Mutating an antibody Fv against a bacterial toxin

The target was a bacterial toxin, or possibly one domain of it. The starting antibody Fv sat on a patch of hydrophobic strand and loop residues mixed with charged ones.

Target sequence: MSIRWDPLKNEWLKRTRGISFEDILRAPFVAIEQHPKRPNQKLMLFEREGYIWVVPYVENGEEVFLKTLFPSRMYTKKWIRGELE

Starting design: VH: QVQLQESGPGLVKPSETLSLTCTVSGYSISRSGYWGWIRQPPGKGLEWIGSILGGELKTYNPSLKTRVTISVDTSKNQFSLKLSSVTAADTAVYYCARQYTRSYRLGGRYYPGLDIWGQGTMVTVSS VL: QSALTQPPSASGSPGQSVTISCTGTSSDIGDDSYVSWYQQHPGKAPKLMIYEDSIRRSGVPDRFSGSKSGNTASLTVSGLQAEDEADYYCSSFPLLKPHVFGGGTKLTVL

This is the structural model for those sequences.
Amino acid sequence: MSIRWDPLKNEWLKRTRGISFEDILRAPFVAIEQHPKRPNQKLMLFEREGYIWVVPYVENGEEVFLKTLFPSRMYTKKWIRGELE
Amino acid sequence: QVQLQESGPGLVKPSETLSLTCTVSGYSISRSGYWGWIRQPPGKGLEWIGSILGGELKTYNPSLKTRVTISVDTSKNQFSLKLSSVTAADTAVYYCARQYTRSYRLGGRYYPGLDIWGQGTMVTVSS
Amino acid sequence: QSALTQPPSASGSPGQSVTISCTGTSSDIGDDSYVSWYQQHPGKAPKLMIYEDSIRRSGVPDRFSGSKSGNTASLTVSGLQAEDEADYYCSSFPLLKPHVFGGGTKLTVL
């Protein structure tokens, strides 16, 4: 298993959202969910400072490619309600 | 209380496949956190074999990767290990384990570390 | 060899302090990885003592402490007691990367 991402996207995320892929991978893991629109993508969910951050990813063989990361009000509500696996 | 129990044959012949099952009680085996297999040869240290994260993402020890399969059966609340083409070097105590989590008023979250372990099962590879 | 390196043994008298080191590469121990420590008595499964480098698992006595500096993690056992005689393992537990254990340290009391 190898984890990859676009380095330019990672720098953009750090500048604009204050967090990198390395940072979010160190946060407490919560769950893996199906992407609501893209059947070949899944979501890794992490908790950071009381909020759920979503990391969409794709698998290709033994590689996991992280596409982006963003905070989610909807998944935060689900998490507080115990509705995430 | 969450409990893990390993089961499977204690004796396996060389070149055959070692198959073990970890039965989980007191908690539904979910797609959350790591569920893992670890082994310990007699008188030696711990060796991580592989894990499954969130029921989806499998990671294996590179030295064992070509011989290892980890799978989950949610209907039986179990996860399993298969190790093919065994030799005497695969003789060990085999443990299953689960990632540490803490109870909070909020939803579950998982921390680095293996907190809940089975009691271990000895597997001997011998003709 | 990417295994975490621990001394094979350590010893101390009751009431003394002992520190067990755990050294690896920057990818195994450095800023992106967390170290955990396990205690194992003979014939028993390992018990998680320390996670996230320095945080004690609930129920672990405060005489056990963990730290990390650079590529070296340390477990310090102060006020040594007879029950502390066991094997101790460090482990690197990075998300989605191979997990590694140290070779183990046999701690002898007295």
């Amino acid at each position: 298993m190898s984890i990859r991402w676009d380095p330019l996207k990672n720098e953009w995320l750090k500048r604009t959202r204050g967090i990198s892929f390395e940072d979010i991978l160190r946060a407490p893991f919560v769950a893996i969910e199906q992407h609501p629109k893209r059947p070949n993508q899944k979501l890794m969910l992490f908790e950071r400072e009381g909020y759920i951050w979503v990391v969409p990813y794709v698998e290709n063989g033994e590689e996991v490619f992280l596409k982006t990361l963003f905070p989610s009000r909807m998944y935060t509500k689900k998490w507080i309600r115990g509705e995430l696996e | 209380q969450v409990q893990l129990q390993e089961s499977g044959p204690g004796l396996v012949k060389p070149s055959e496949t070692l198959s073990l099952t970890c039965t989980v009680s007191g908690y539904s085996i979910s797609r959350s956190g790591y569920w893992g297999w670890i082994r310990q040869p007699p008188g030696k240290g711990l060796e991580w074999i592989g894990s499954i994260l969130g029921g989806e993402l499998k990671t294996y020890n590179p030295s064992l990767k070509t011989r290892v399969t980890i799978s989950v059966d949610t209907s039986k609340n179990q996860f399993s290990l298969k190790l093919s083409s065994v030799t005497a070097a695969d003789t060990a105590v085999y443990y299953c384990a689960r990632q540490y989590t803490r109870s909070y008023r909020l939803g579950g979250r998982y921390y680095p570390g293996l907190d809940i372990w089975g009691q271990g099962t000895m597997v001997t590879v011998s003709s | 060899q990417s295994a975490l390196t621990q001394p094979p043994s350590a010893s101390g008298s009751p009431g003394q302090s002992v520190t067990i080191s755990c050294t690896g590469t920057s990818s195994d121990i450095g800023d992106d990885s967390y170290v955990s420590w396990y205690q194992q008595h003979p014939g028993k499964a390992p018990k998680l003592m320390i996670y996230e480098d320095s945080i004690r698992r609930s129920g672990v006595p405060d005489r056990f402490s963990g730290s990390k500096s650079g590529n070296t993690a340390s477990l310090t056992v102060s006020g040594l007691q007879a029950e502390d005689e066991a094997d101790y393992y460090c482990s690197s537990f990075p998300l989605l990367k191979p997990h590694v254990f140290g070779g183990g340290t046999k701690l002898t009391v007295l």

All structures and binding changes described here were predicted by computation, and none was measured. Antibody residues carry HC for the heavy chain or LC for the light chain, numbered sequentially along each, while unprefixed residues belong to the toxin.

At the start, HC L53 lay against F29, HC Y111 against P28, and HC L57 against M1, I32, M44, Y57 and E59. LC L95 met F46, and LC L96 met I3 and M44. Salt bridges joined HC E56 to K42 and HC K65 to E62. Each variant was compared with its parent sequence, the best design up to that point.

The HC R105->Y variant was predicted to bind far less tightly than the starting design. This arginine in CDR-H3, the third heavy-chain binding loop, had no stable toxin contact. With tyrosine the antibody could not be placed reliably, so the contacts left the loss unexplained.

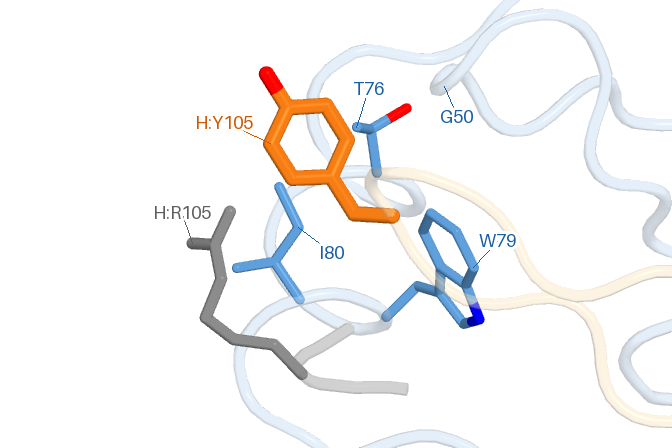
HC R105->Y is laid onto the parent pose near toxin T76, W79 and I80, with the old side chain gray, the new one orange and toxin residues blue. Only one of the repeated predictions is pictured each time, with dashes for its possible hydrogen bonds; the description keeps to bonds found in a majority of the models.

For HC P112->H, predicted affinity rose. The CDR-H3 proline had made no lasting contact, whereas histidine hydrogen-bonded to the backbone of L25 and rested against R26. Its polar ring probably helped by offering this toxin helix a bond that proline's side chain cannot make. This variant became the parent sequence.

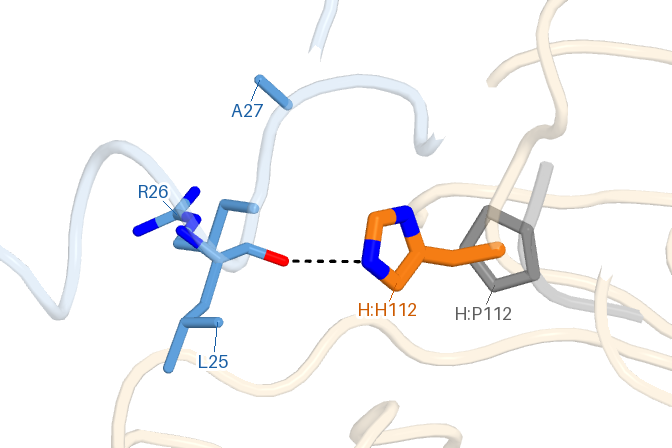
HC P112->H is shown with toxin L25, R26 and A27.

The LC D32->Y variant showed reduced binding in the prediction. The CDR-L1 aspartate had only grazed E22 and R26, and tyrosine settled against R26. On this parent, the added packing may not have repaid the loss of a negative charge near that arginine.

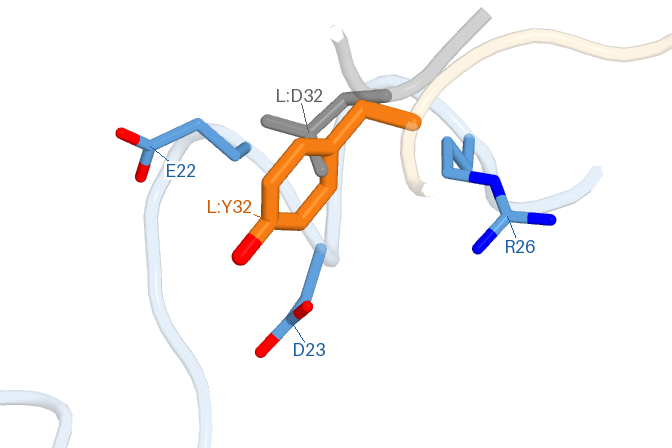
LC D32->Y is shown with toxin E22, D23 and R26.

For modelled binding, HC L106->Y was strongly detrimental. Leucine had brushed W79 and I80, but the larger tyrosine found no steady partner. HC Y110 also replaced HC Y111 against P28, suggesting that CDR-H3 had rearranged.

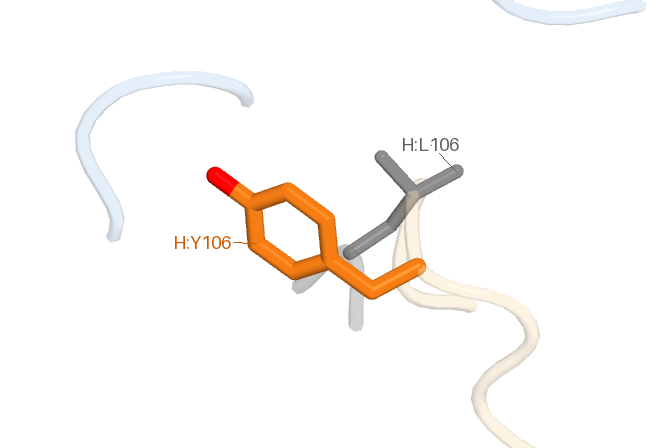
HC L106->Y is shown with the old binder laid onto the new pose and no toxin residue near enough to draw.

What HC R105->Y did to predicted binding, now alongside HC H112, was reduce it. Unlike the arginine, tyrosine lay against W79 and I80 and formed a backbone-to-backbone hydrogen bond with W79, while HC Y104 reached G82. These gains did not explain the decline, a reminder that added contacts need not improve a design.

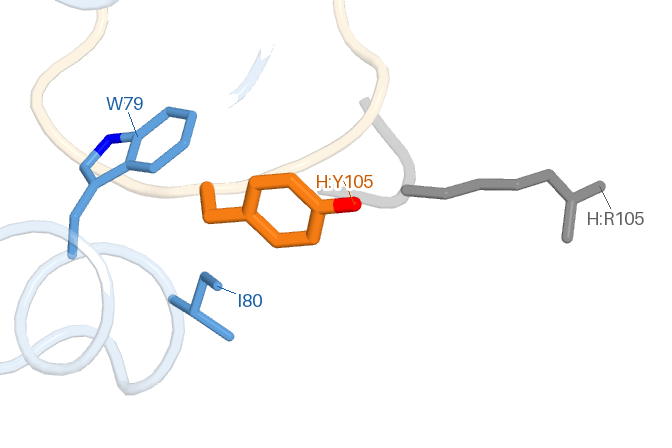
HC R105->Y is shown with toxin W79 and I80, the old binder laid onto the new pose.

Once HC Y110->R was in the sequence, expected affinity was far lower. Tyrosine had leaned on F29, with a hydrogen bond between their backbones, and the arginine variant had no dependable pose. A flexible, charged side chain probably suited this hydrophobic spot poorly.

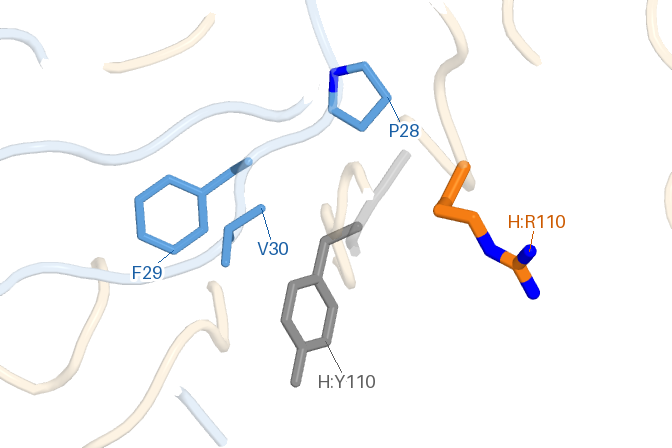
HC Y110->R is laid onto the parent pose beside toxin P28, F29 and V30.

The LC L96->V variant was predicted to bind much less tightly than its parent. This CDR-L3 leucine had nestled among M1, I3 and M44, and with valine the placement became uncertain. Valine is also hydrophobic but is shorter and branches nearer the backbone, so reach and shape seemed to matter.

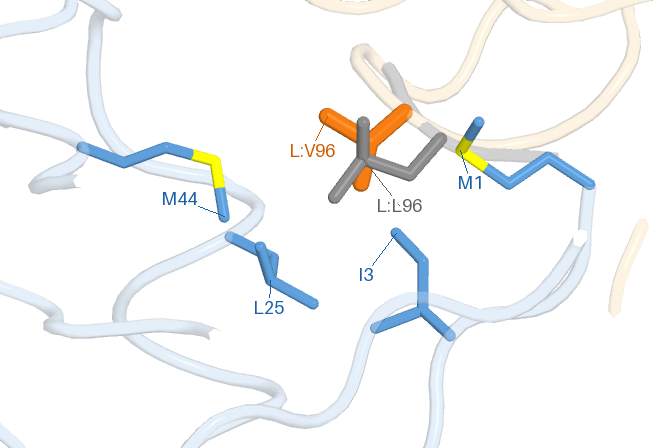
LC L96->V is shown with toxin M1, I3, L25 and M44.

For HC R31->Y, computed affinity fell sharply. The CDR-H1 arginine had formed a salt bridge with E33, hydrogen-bonded to the backbone of E83 and touched L84. No reliable complex emerged with tyrosine, plausibly because this acidic corner favored a positive charge.

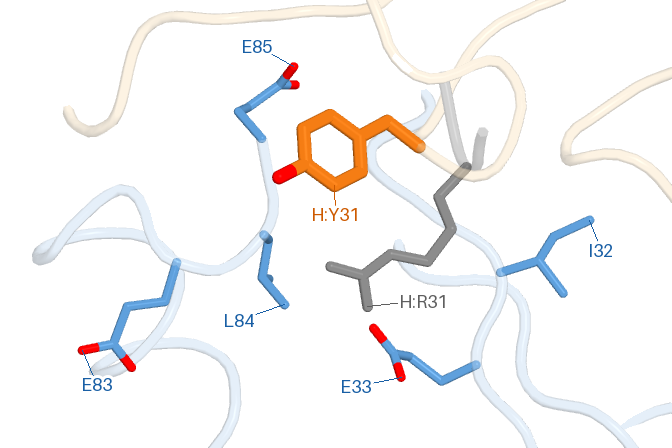
HC R31->Y is shown with toxin I32, E33, E83, L84 and E85.

The HC G33->N variant showed greatly reduced binding in the model. Glycine had been in glancing contact with F29, and asparagine left the pose unresolved. CDR-H1 may have lacked room for a side chain there, or needed glycine's backbone freedom.

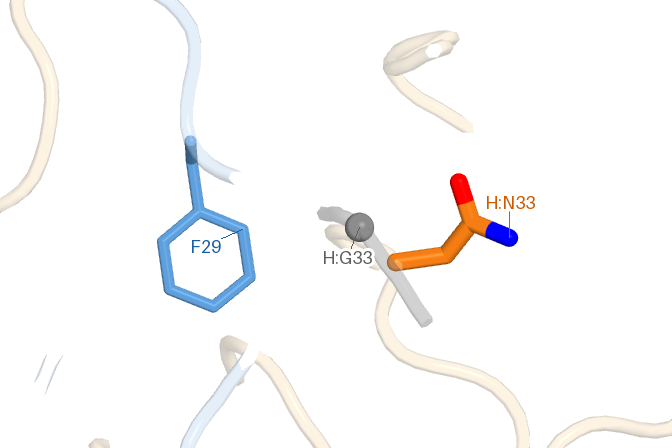
HC G33->N is shown with toxin F29.

As far as predicted binding went, combining HC L53->Y, HC E56->D and HC L106->V was highly detrimental. In the parent, HC L53 met F29, HC E56 touched I32 and paired with K42, and HC L106 skimmed W79 and I80. The variant could not be placed with confidence. Crowding at F29 or a shorter reach toward K42 could have contributed, but no mutation was isolated.

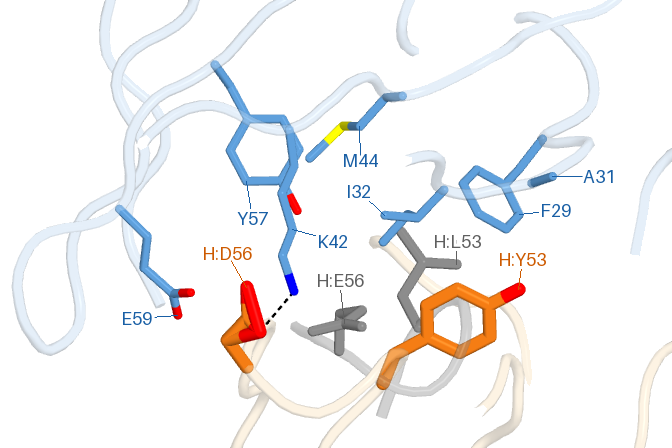
HC E56->D and HC L53->Y are shown with toxin residues including F29, I32 and K42.

The effect of HC Y104->W was to reduce predicted binding. Tyrosine had held no stable contact, whereas tryptophan lay against W79 and I80. As with HC R105->Y, reaching that helix was not enough, and the contacts gave no reason for the loss.

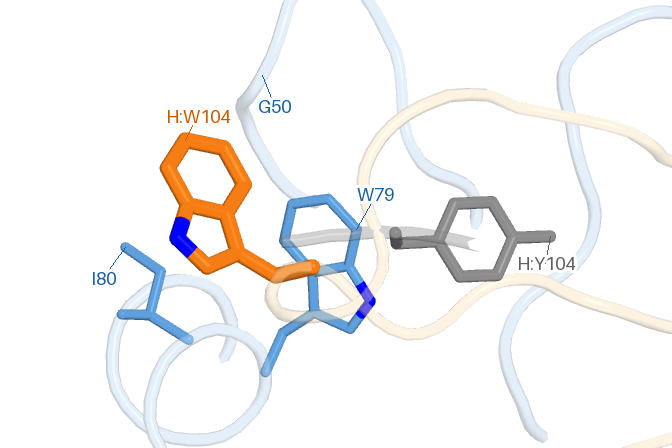
HC Y104->W is shown with toxin G50, W79 and I80, the old binder laid onto the new pose.

Once HC R105->Y, LC D32->Y and LC P94->Y were in the sequence together, predicted affinity was far higher. None of the old residues had made more than a faint contact. Now HC Y105 covered W79 and I80, while LC Y32 lay against E22 and R26 and hydrogen-bonded to R26 through its own backbone. LC Y94 in CDR-L3 spread across E22, L25 and R26 and bonded to the backbone of E22. Elsewhere, HC Y104 reached E85 and LC Y34 bonded to the backbone of R26, although LC K68 came near the like charge of R26.

Tyrosine's broad ring and hydroxyl plausibly suited this partly polar helical surface. The first two mutations had each been unfavorable alone, but LC P94->Y was never tested alone, so its own effect could not be separated from cooperation among them. All three were carried into the new parent sequence.

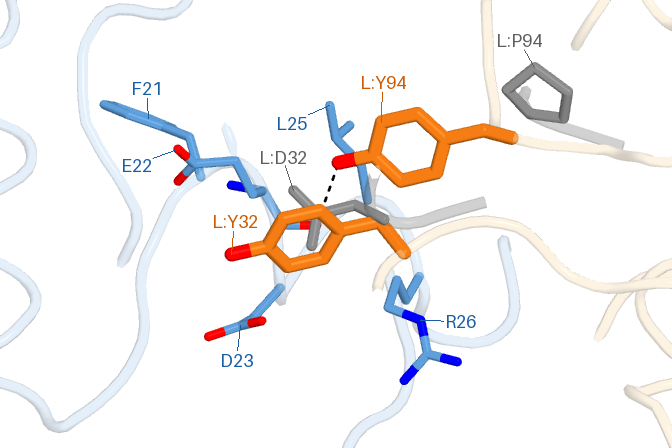
LC D32->Y and LC P94->Y are shown with toxin F21, E22, D23, L25 and R26.

The variant with HC K58->T, HC Y110->H and HC G113->A was predicted to bind less tightly than this parent. HC position 58 still grazed M1, and HC position 113 still had no partner. HC Y110 had no steady contact in this parent, but histidine met P28 as HC Y111 left it. The backbone bond between HC R31 and I32 and the contact of LC L95 with L25 also disappeared. These losses may have mattered, though no single mutation could be blamed.

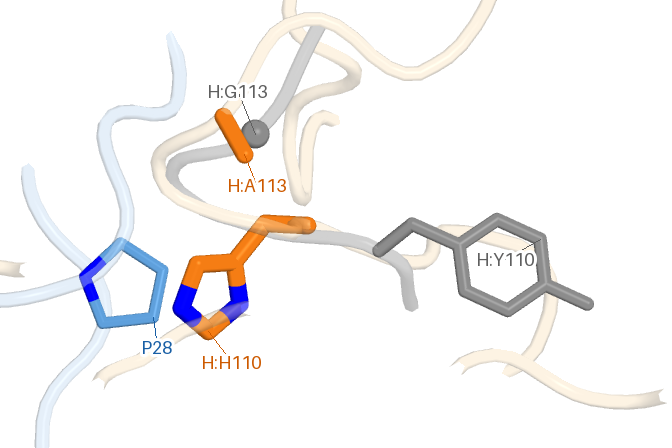
HC Y110->H and HC G113->A are shown with toxin P28.

For HC L53->I, LC D31->K and LC Y94->N together, modelled affinity fell steeply, and no trustworthy pose remained. The mutations reshaped the side chain on F29, put a positive charge where aspartate had brushed R26, and removed the ring spanning E22, L25 and R26. Any of these could have been costly.

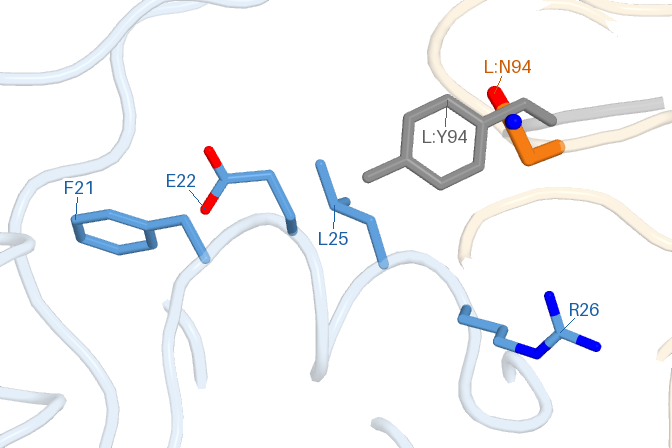
LC Y94->N is shown with toxin F21, E22, L25 and R26.

The HC Y104->S variant showed essentially unchanged predicted binding. Serine kept the contact with E85 and added a hydrogen bond to it, while HC R31 lost its backbone bond to I32 and LC L95 left L25. Gains and losses may have balanced, and the parent sequence was retained.

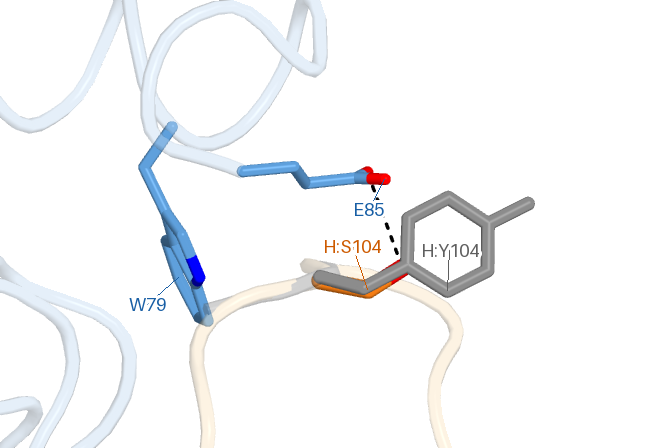
HC Y104->S is shown with toxin W79 and E85.

For computed binding, HC G107->D was about neutral and was not kept. Neither residue engaged the toxin steadily, which probably explained the tolerance. HC Y110 took over from HC Y111 at P28, and HC R102 lost contact with V30.

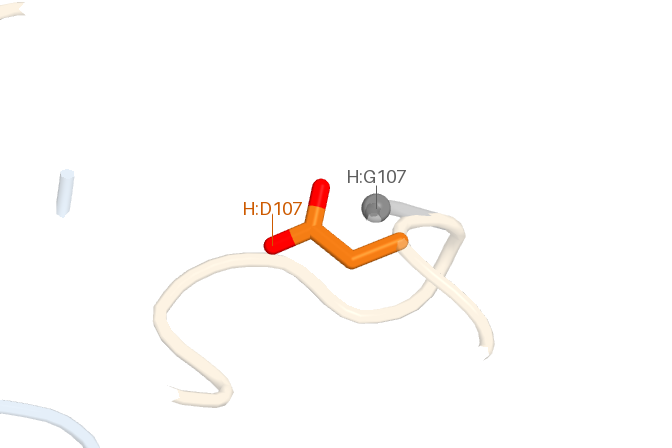
HC G107->D is shown with no toxin residue close enough to draw.

What HC L57->K, HC K58->I and HC Y111->V jointly did to predicted binding was reduce it greatly. HC K57 in CDR-H2 traded leucine's packing against I32, Y57 and E59 for a salt bridge to E59. HC I58 lost the faint touch on M1, and HC V111 lost P28. The antibody shifted, pulling HC E56 from its packing on I32 and K42 and breaking the backbone bond of HC R31 to I32. LC Y32 reached W5 and L25, but LC D31 approached the like-charged E22. The new salt bridge apparently could not offset the combined disruption.

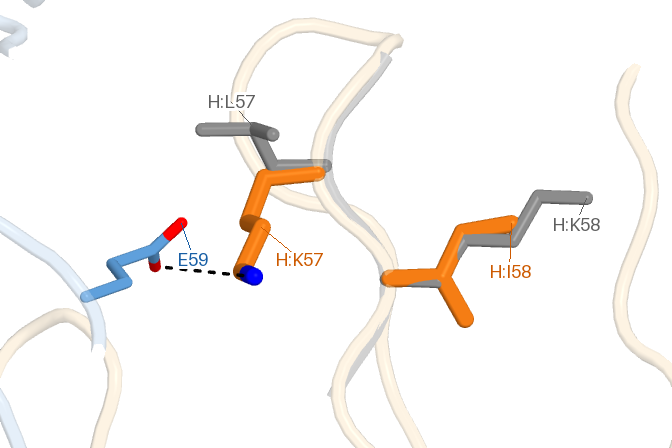
HC L57->K and HC K58->I are shown with toxin E59, the old binder laid onto the new pose.

The best design overall carried HC R105->Y, HC P112->H, LC D32->Y and LC P94->Y. It was predicted to bind far better than the start, with a confidently modelled interface.

Final design: VH: QVQLQESGPGLVKPSETLSLTCTVSGYSISRSGYWGWIRQPPGKGLEWIGSILGGELKTYNPSLKTRVTISVDTSKNQFSLKLSSVTAADTAVYYCARQYTRSYYLGGRYYHGLDIWGQGTMVTVSS VL: QSALTQPPSASGSPGQSVTISCTGTSSDIGDYSYVSWYQQHPGKAPKLMIYEDSIRRSGVPDRFSGSKSGNTASLTVSGLQAEDEADYYCSSFYLLKPHVFGGGTKLTVL

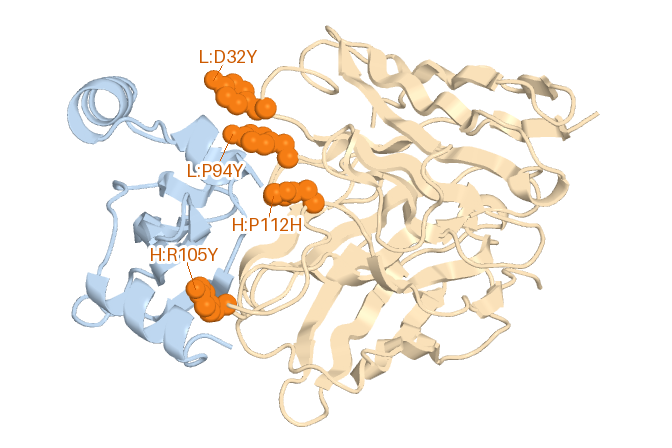
The whole final complex is shown with the toxin pale blue, the antibody pale orange and the side chains that differ from the start as orange spheres.

Against this toxin, the predictions favored a hydrophobic center with matched charges around it. Leucines at HC 53, HC 57, LC 95 and LC 96 covered F29, I32, F46, I3 and M44, while HC Y111 covered P28. HC R31 paired with E33, HC E56 with K42, and HC K65 with E62. HC R102, never mutated, paired with E47 and also contacted P28, F29, V30 and W79.

Along the helix bearing E22 and R26, the predictions favored rings able to hydrogen-bond: histidine at HC 112, which ended up bonded to the backbone of R26, and tyrosines at LC 32 and LC 94, taken as a set with HC Y105 on W79 and I80. They tolerated serine at HC 104 and aspartate at HC 107. They disfavored shortening LC L96, trading the charge of HC R31 for a ring, enlarging HC G33, placing arginine at HC 110, and introducing a bulkier aromatic on its own at HC 104, 105 or 106 or LC 32.